The target, an ACT domain-containing protein from Paraburkholderia or one domain of it: MLQSTATPATVAPRGLRSPASSAPSAPVRVPLVTLDVTVPGTSSTTGRRALQAALGKNLRLYVVTIDKRNERITFRVEVISRTLDEVIGALARALDRAILGRAVESVIRQPRDFSLGR

The starting binder, a nanobody numbered sequentially along its chain: QVQLVESGGGLVQPGRSLRLSCAASGYDFSSSDMAWYRQAPGKQRELVASINPGGGTLYADSVKGRFTISRDNGKNTVYLQMNSLKPEDTAVYYCNVIDTDYWGQGTQVTVSS

Backbone model:
């Protein structure tokens, strides 16, 4: 009875495609969620900080209205790389007495330098 | 095992009220973020209201001022008080634990003259 532990001498398999290169040129497609969020208060600085704390820094914020009589401020919120359900969950955990407008979810090419309201 | 059981739906005339309940079991309800969603035929599911463990609420603009979400942690129950009902509120209403795939079976609300 013979046992052998020979090592294969000649195998140079190549993949079915070219070796992957770093930084492929194909565009990355990511979710974009757009919605209006109304929160208590009239300070855009305070509202921006609360929304940034809830949603992170991959968002753009625009003030839509400030209702000083009822002390409500409405922001238009744009979030990339998160789904609608993720955005709703983050807002539901973090905010108090918030009102959500209709949300639109789409897919975009990710901008190279997406800026969060700055 | 997580269970969510909605109840309180029905057929009502416009302008009337209904109160929905969602009895929850099988998880730590008092630490959960709970939501009501609704889905009308041929439409996507939409958020109606949510309530976090601290009692913070979030409402869809379409129901603001008419609907109130609340919770009773002693009964592991979340409620939706629906006042001034409109035909466009007609839908199946679902209870959900936020950020999970746990949904109730739904309760039908029909608002029709």
């Amino acid at each position: 009875m013979l046992q052998s532990t020979a090592t294969p001498a000649t195998v140079a398999p190549r993949g079915l495609r070219s070796p992957a290169s770093s930084a492929p040129s194909a565009p990355v497609r990511v979710p974009l969620v757009t919605l209006d969020v109304t929160v208590p208060g009239t300070s855009s600085t305070t509202g921006r900080r609360a929304l940034q704390a809830a949603l992170g820094k991959n968002l753009r914020l625009y003030v839509v209205t400030i209702d000083k009589r009822n002390e409500r401020i409405t922001f238009r919120v744009e979030v990339i790389s998160r789904t609608l359900d993720e955005v709703i969950g983050a807002l539901a955990r973090a905010l108090d007495r918030a009102i959500l407008g209709r949300a639109v979810e789409s897919v975009i090419r990710q901008p190279r330098d997406f800026s969060l309201g700055r | 095992q997580v269970q969510l059981v909605e109840s309180g739906g029905g057929l009502v005339q416009p302008g009337r009220s209904l109160r929905l309940s969602c009895a929850a079991s099988g998880y730590d309800f008092s630490s959960s973020d709970m939501a009501w969603y609704r889905q009308a035929p041929g439409k996507q599911r939409e958020l109606v209201a949510s309530i976090n463990p601290g009692g913070g609420t979030l409402y869809a603009d379409s129901v603001k001022g008419r609907f109130t979400i609340s919770r009773d942690n002693g009964k592991n129950t979340v409620y939706l008080q629906m006042n001034s009902l409109k035909p466009e509120d007609t839908a199946v209403y679902y209870c959900n634990v936020i950020d999970t795939d746990y949904w109730g079976q739904g309760t039908q609300v029909t608002v029709s003259s």

The site ran from target Ile88 to Gly101, covering a helix, a loop and a strand. In the starting model, the binder's CDR2 lay along the loop and strand, making backbone hydrogen bonds through Thr57 and Tyr59. CDR1 and CDR3 met the helix, with framework residues at the margins. All structures and all shifts in binding were computed, and none was checked by experiment.

The first candidate combined S50F and N52Q in CDR2. Ser50 had grazed target Ala92, and Asn52 had lain lightly against target Ala92, Arg93 and Leu95. The pair ranked far worse than the start, and no reliable complex emerged. Both replacements were larger and may have crowded the end of the helix, though neither could be blamed alone.

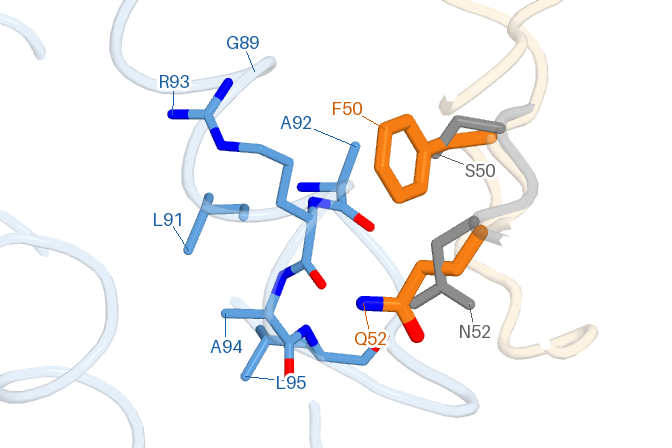
S50F and N52Q on the earlier pose near target Ala92, Arg93 and Leu95, with old side chains gray, new ones orange and target residues blue. Throughout, dashed lines are the polar contacts of just the one model drawn; the text counts only contacts that most of the models share.

P53D replaced a CDR2 proline that had no lasting contact with the target. This candidate came out ahead in the prediction and became the running best. Asp53 also stayed clear of the target, but binder Thr57 gained a hydrogen bond from its backbone to target Asp96. Removing the rigid proline ring may have let the loop settle more favorably.

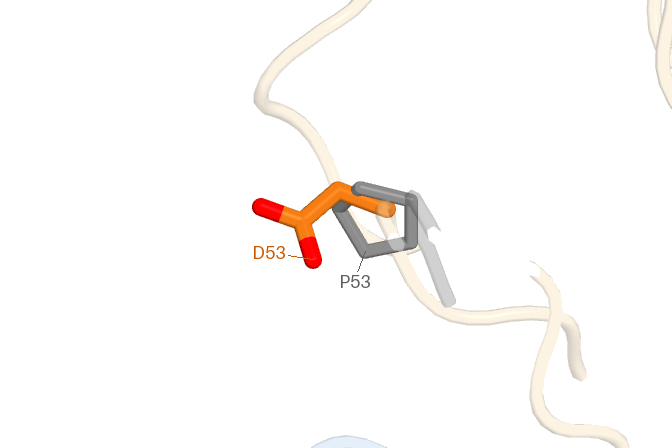
P53D, with no target residue near enough to draw.

D33F in CDR1 came together with S50R. The old residues had only brushed target Arg93 and Ala92, respectively. The candidate was far inferior by the score and could not be placed with confidence. Added bulk beside the helix was a plausible cause, as was bringing a positive charge near the target's arginine.

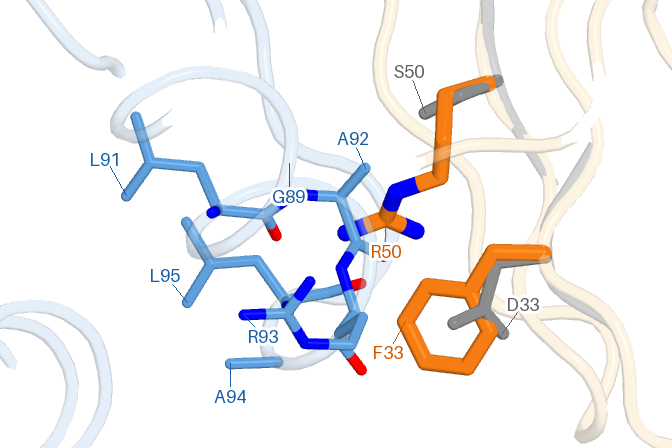
D33F and S50R laid onto the earlier pose, near target Ala92 and Arg93.

G56A added a methyl group in CDR2, where glycine had skimmed target Leu95 and Asp96. The change was predicted to be harmless but no improvement, and was set aside. Ala56 rested against Asp96, while binder Asn52 lost a hydrogen bond to the backbone of target Ala92. The gain and loss may have cancelled.

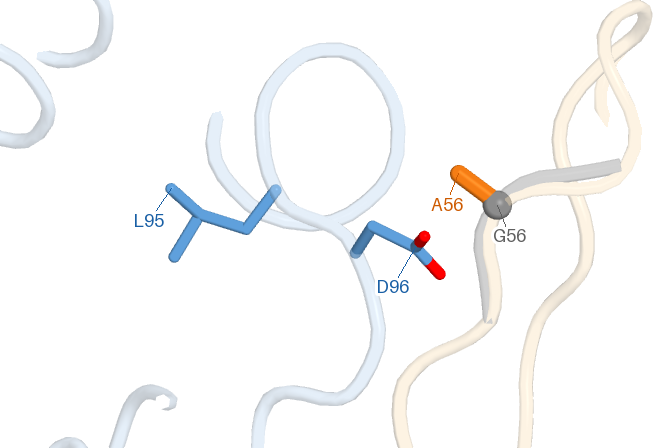
G56A beside target Leu95 and Asp96, with the old binder laid onto the new pose.

D28T in CDR1 and D101G in CDR3 removed two aspartates, neither in steady contact with the target. The candidate was predicted to bind far better, and both changes joined P53D in the running best. The new residues made no steady contact either, so the contacts did not explain the gain. Altered charge or loop conformation might have contributed, and the credit could not be divided.

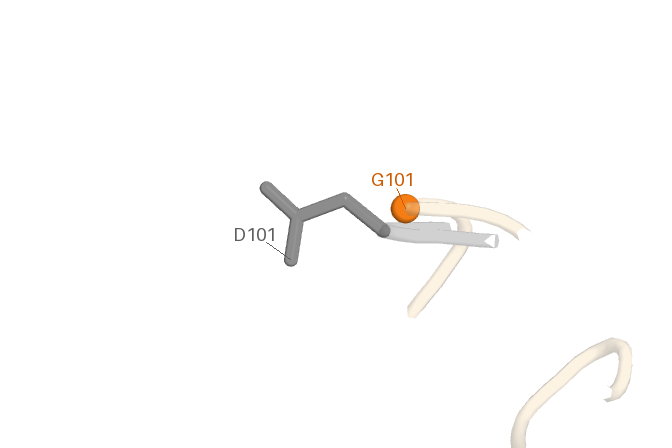
D101G, with no target residue within drawing distance.

L58A shortened a CDR2 leucine that had nestled among target Leu91, Ala92, Ala98 and Leu100. It ranked far worse. Ala58 reached only Ala98, the binder shifted, and its Asn52 lost hydrogen bonds to the backbone of target Ala92 and Leu95. The leucine appeared to fill a hydrophobic hollow between helix and strand, thereby holding neighboring polar groups in place.

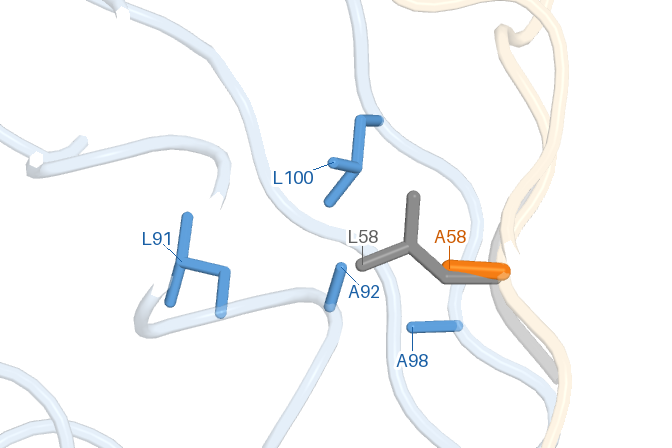
L58A among target Leu91, Ala92, Ala98 and Leu100.

The next candidate paired N52I with T57G. In the running best, Asn52 leaned on target Arg93 and hydrogen-bonded to the backbone of Ala92, Arg93 and Leu95, while Thr57 used its own backbone to bind target Asp96, Arg97 and Ala98. The pair came out far behind in the prediction, with no dependable binding geometry. An isoleucine side chain cannot replace an amide's hydrogen bonds, and glycine may have loosened the paired backbone. Either could have been responsible.

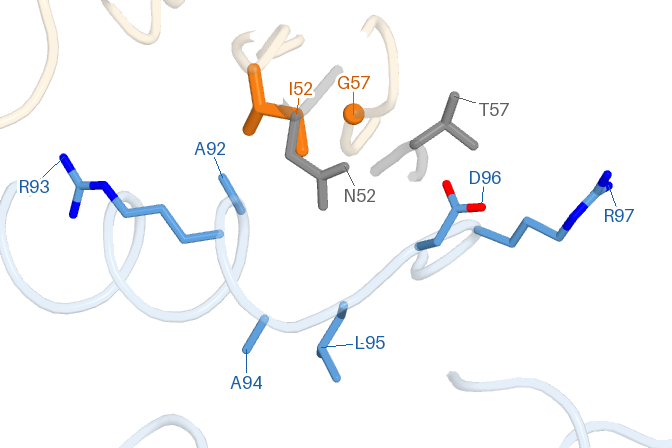
N52I and T57G beside the target segment from Ala92 to Arg97.

T57I changed the same threonine alone, at the point where the binder's backbone met target Asp96, Arg97 and Ala98. It ranked about level with the running best and was not kept. Ile57 preserved all those hydrogen bonds, suggesting that the threonine hydroxyl was dispensable.

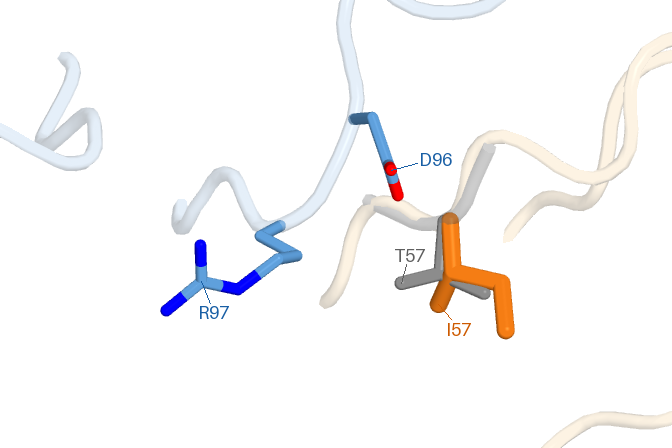
T57I next to target Asp96 and Arg97.

S50D and L58V altered the serine at the edge of target Ala92 and the leucine seated against target Leu91, Ala92, Ala98 and Leu100. Together they were predicted to be very harmful, and the model found no convincing arrangement. Valine may have underfilled the hollow, while aspartate would have put a charge beside a nonpolar surface, where shedding water is costly.

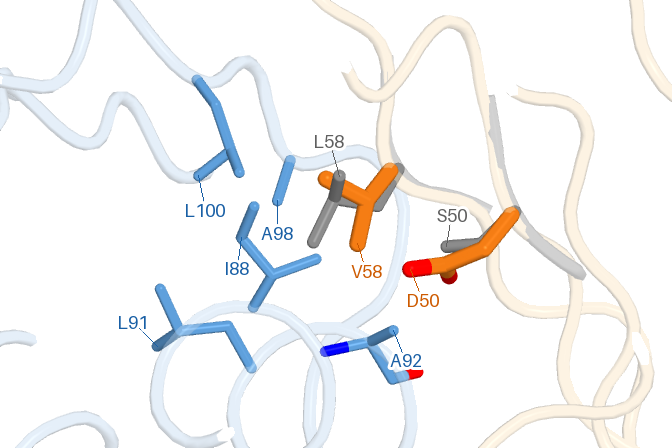
S50D and L58V on the earlier pose, near target Ile88, Leu91, Ala92, Ala98 and Leu100.

L58I exchanged the leucine in that hollow for its isomer. The candidate was inferior by the score. Ile58 touched the same target residues, but binder Asn52 lost its hydrogen bond to the backbone of target Leu95. Binder Asp33 and Tyr59 also stopped packing against target Arg93 and Ile99, respectively. Branching closer to the backbone probably disturbed the surrounding fit, implying that shape mattered as well as volume.

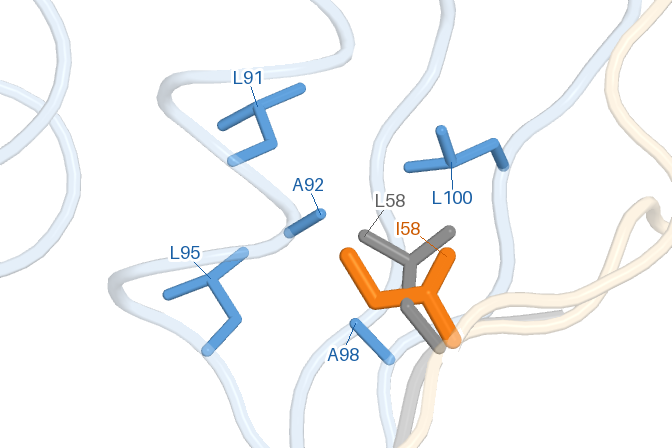
L58I with target Leu91, Ala92, Leu95, Ala98 and Leu100.

I98L made the reverse exchange in CDR3, where isoleucine had rested on target Gly89. The ranking was essentially unchanged, and the running best stood. Leu98 gave up that contact and only grazed target Ala92. This patch of helix seemed less particular about shape than the hollow.

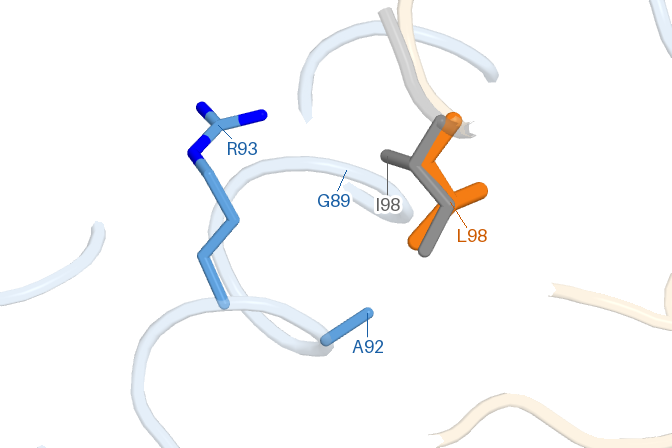
I98L facing target Gly89, Ala92 and Arg93.

D33N neutralized the CDR1 aspartate that had lain against target Arg93. Predicted to bind better, this candidate became the running best. Asn33 touched the arginine only lightly, so closer contact was not the explanation. The aspartate had formed no salt bridge there, and a neutral amide may have been less costly to shield from water.

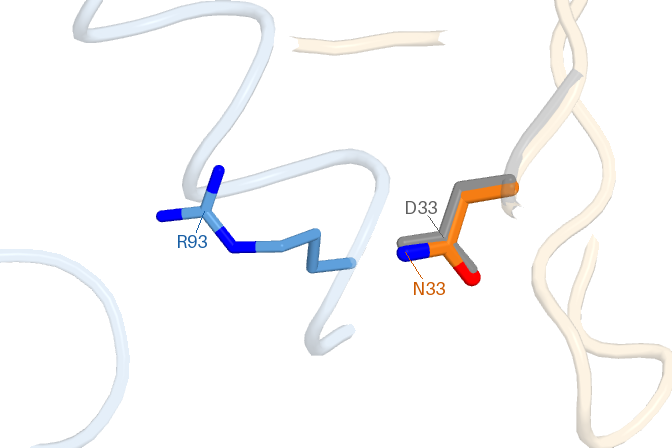
D33N beside target Arg93.

I98P and D99G changed adjacent CDR3 residues, the isoleucine on target Gly89 and the aspartate that formed a salt bridge with target Arg93. The candidate ranked worse. Neither replacement kept a steady hold on the target. The lost contacts offered a likely reason, although proline and glycine could also have reshaped the loop.

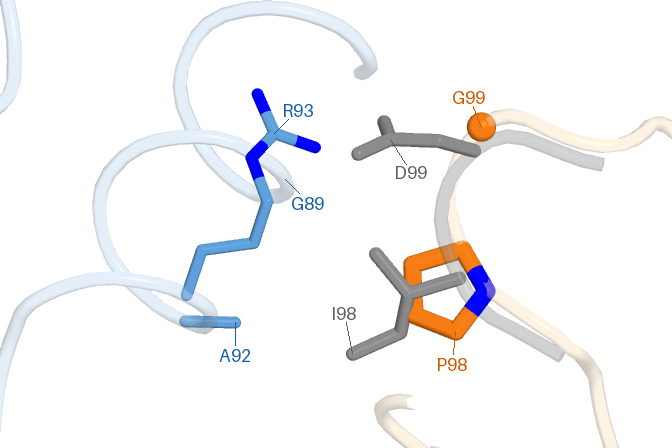
I98P and D99G opposite target Gly89, Ala92 and Arg93.

D99N removed the charge from that salt bridge to target Arg93 while keeping the side chain's size. It came out about even in the prediction and was not carried forward. Asn99 hydrogen-bonded to the arginine, and binder Asn33 packed more closely against it. A neutral polar partner apparently served as well as a charged one.

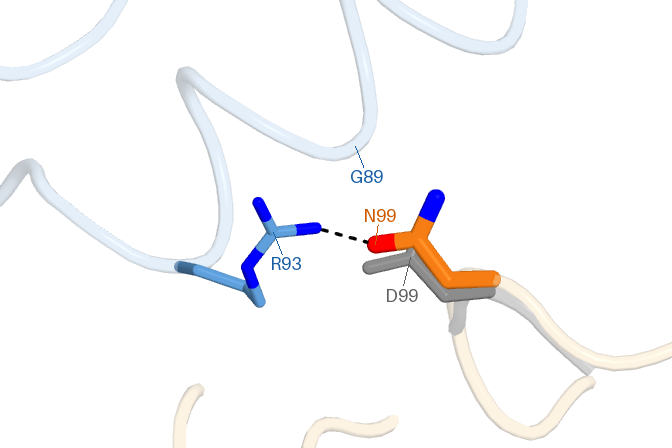
D99N near target Gly89 and Arg93.

T57Q put a longer, polar side chain on the residue whose backbone bound target Asp96, Arg97 and Ala98. It was predicted to be neither helpful nor harmful, and threonine stayed. The hydrogen bonds again survived, as expected for a position that worked mainly through its backbone.

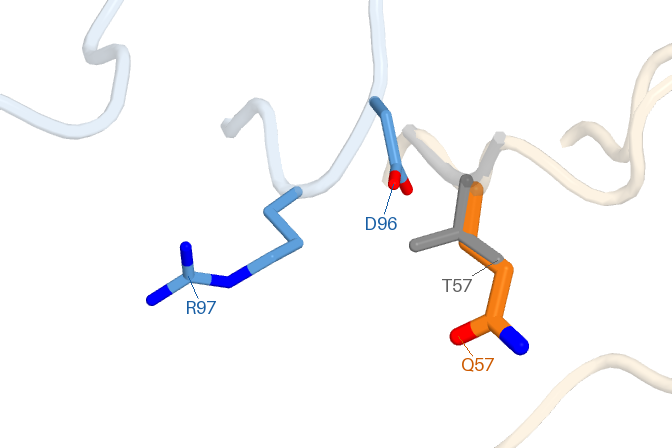
T57Q alongside target Asp96 and Arg97.

G56D introduced a carboxylate where glycine had just reached target Leu95 and Asp96. The candidate was predicted to bind far worse, and its placement on the target was uncertain. Since alanine had been tolerated and had touched Asp96, the likely trouble was repulsion between the two aspartates, the extra bulk, or both.

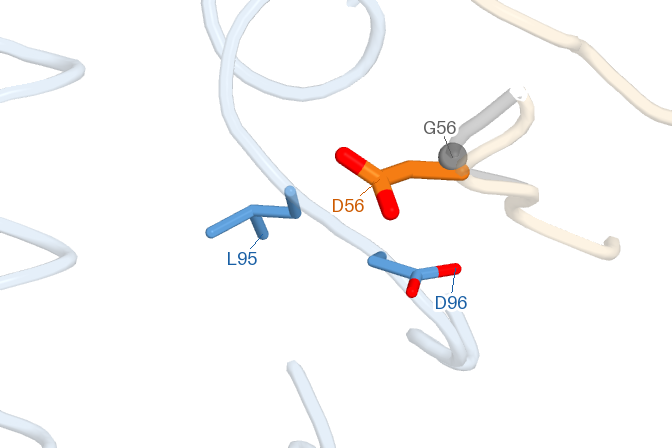
G56D laid onto the earlier pose, beside target Leu95 and Asp96.

The best design overall carried D28T, D33N, P53D and D101G. It ranked far better than the start, and its interface was predicted with confidence.

Its sequence: QVQLVESGGGLVQPGRSLRLSCAASGYTFSSSNMAWYRQAPGKQRELVASINDGGGTLYADSVKGRFTISRDNGKNTVYLQMNSLKPEDTAVYYCNVIDTGYWGQGTQVTVSS

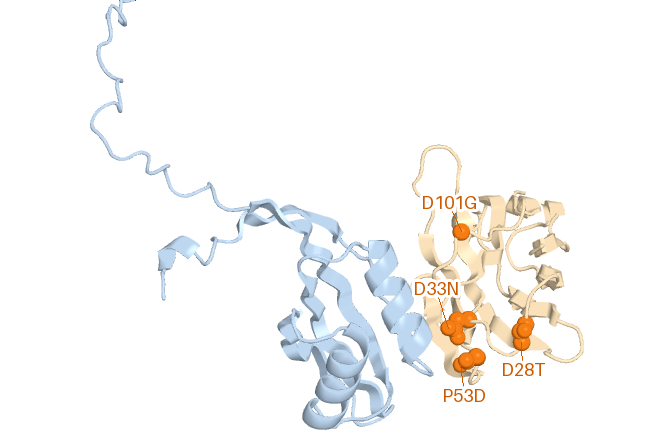
The final complex, with the target pale blue, the binder pale orange and the side chains that differ from the start as orange spheres.

The predictions favored a binder built around CDR2. Leucine at position 58 best suited the hollow formed by target Leu91, Ala92, Ala98 and Leu100, where alanine and even isoleucine fell short. Asn52 supplied an amide for the target backbone at the end of the helix, though it was never replaced alone. Positions 57 and 59 paired with the target's loop and strand through their backbones, and 57 accepted threonine, isoleucine or glutamine. The untested framework residues Leu47, on target Ile88, and Asp61 and Lys64, on target Ile99, completed the margins.

Around target Arg93, the models preferred asparagine to aspartate at binder position 33 and accepted either at 99, with isoleucine or leucine at 98. The other favored changes lay outside direct contact: Asp53, and Thr28 together with Gly101. The predictions argued against aspartate at binder position 56, next to target Asp96, and against replacing the CDR3 contacts with proline and glycine. They also counseled caution over bulk or charge at position 50, although every such change there came with a second one.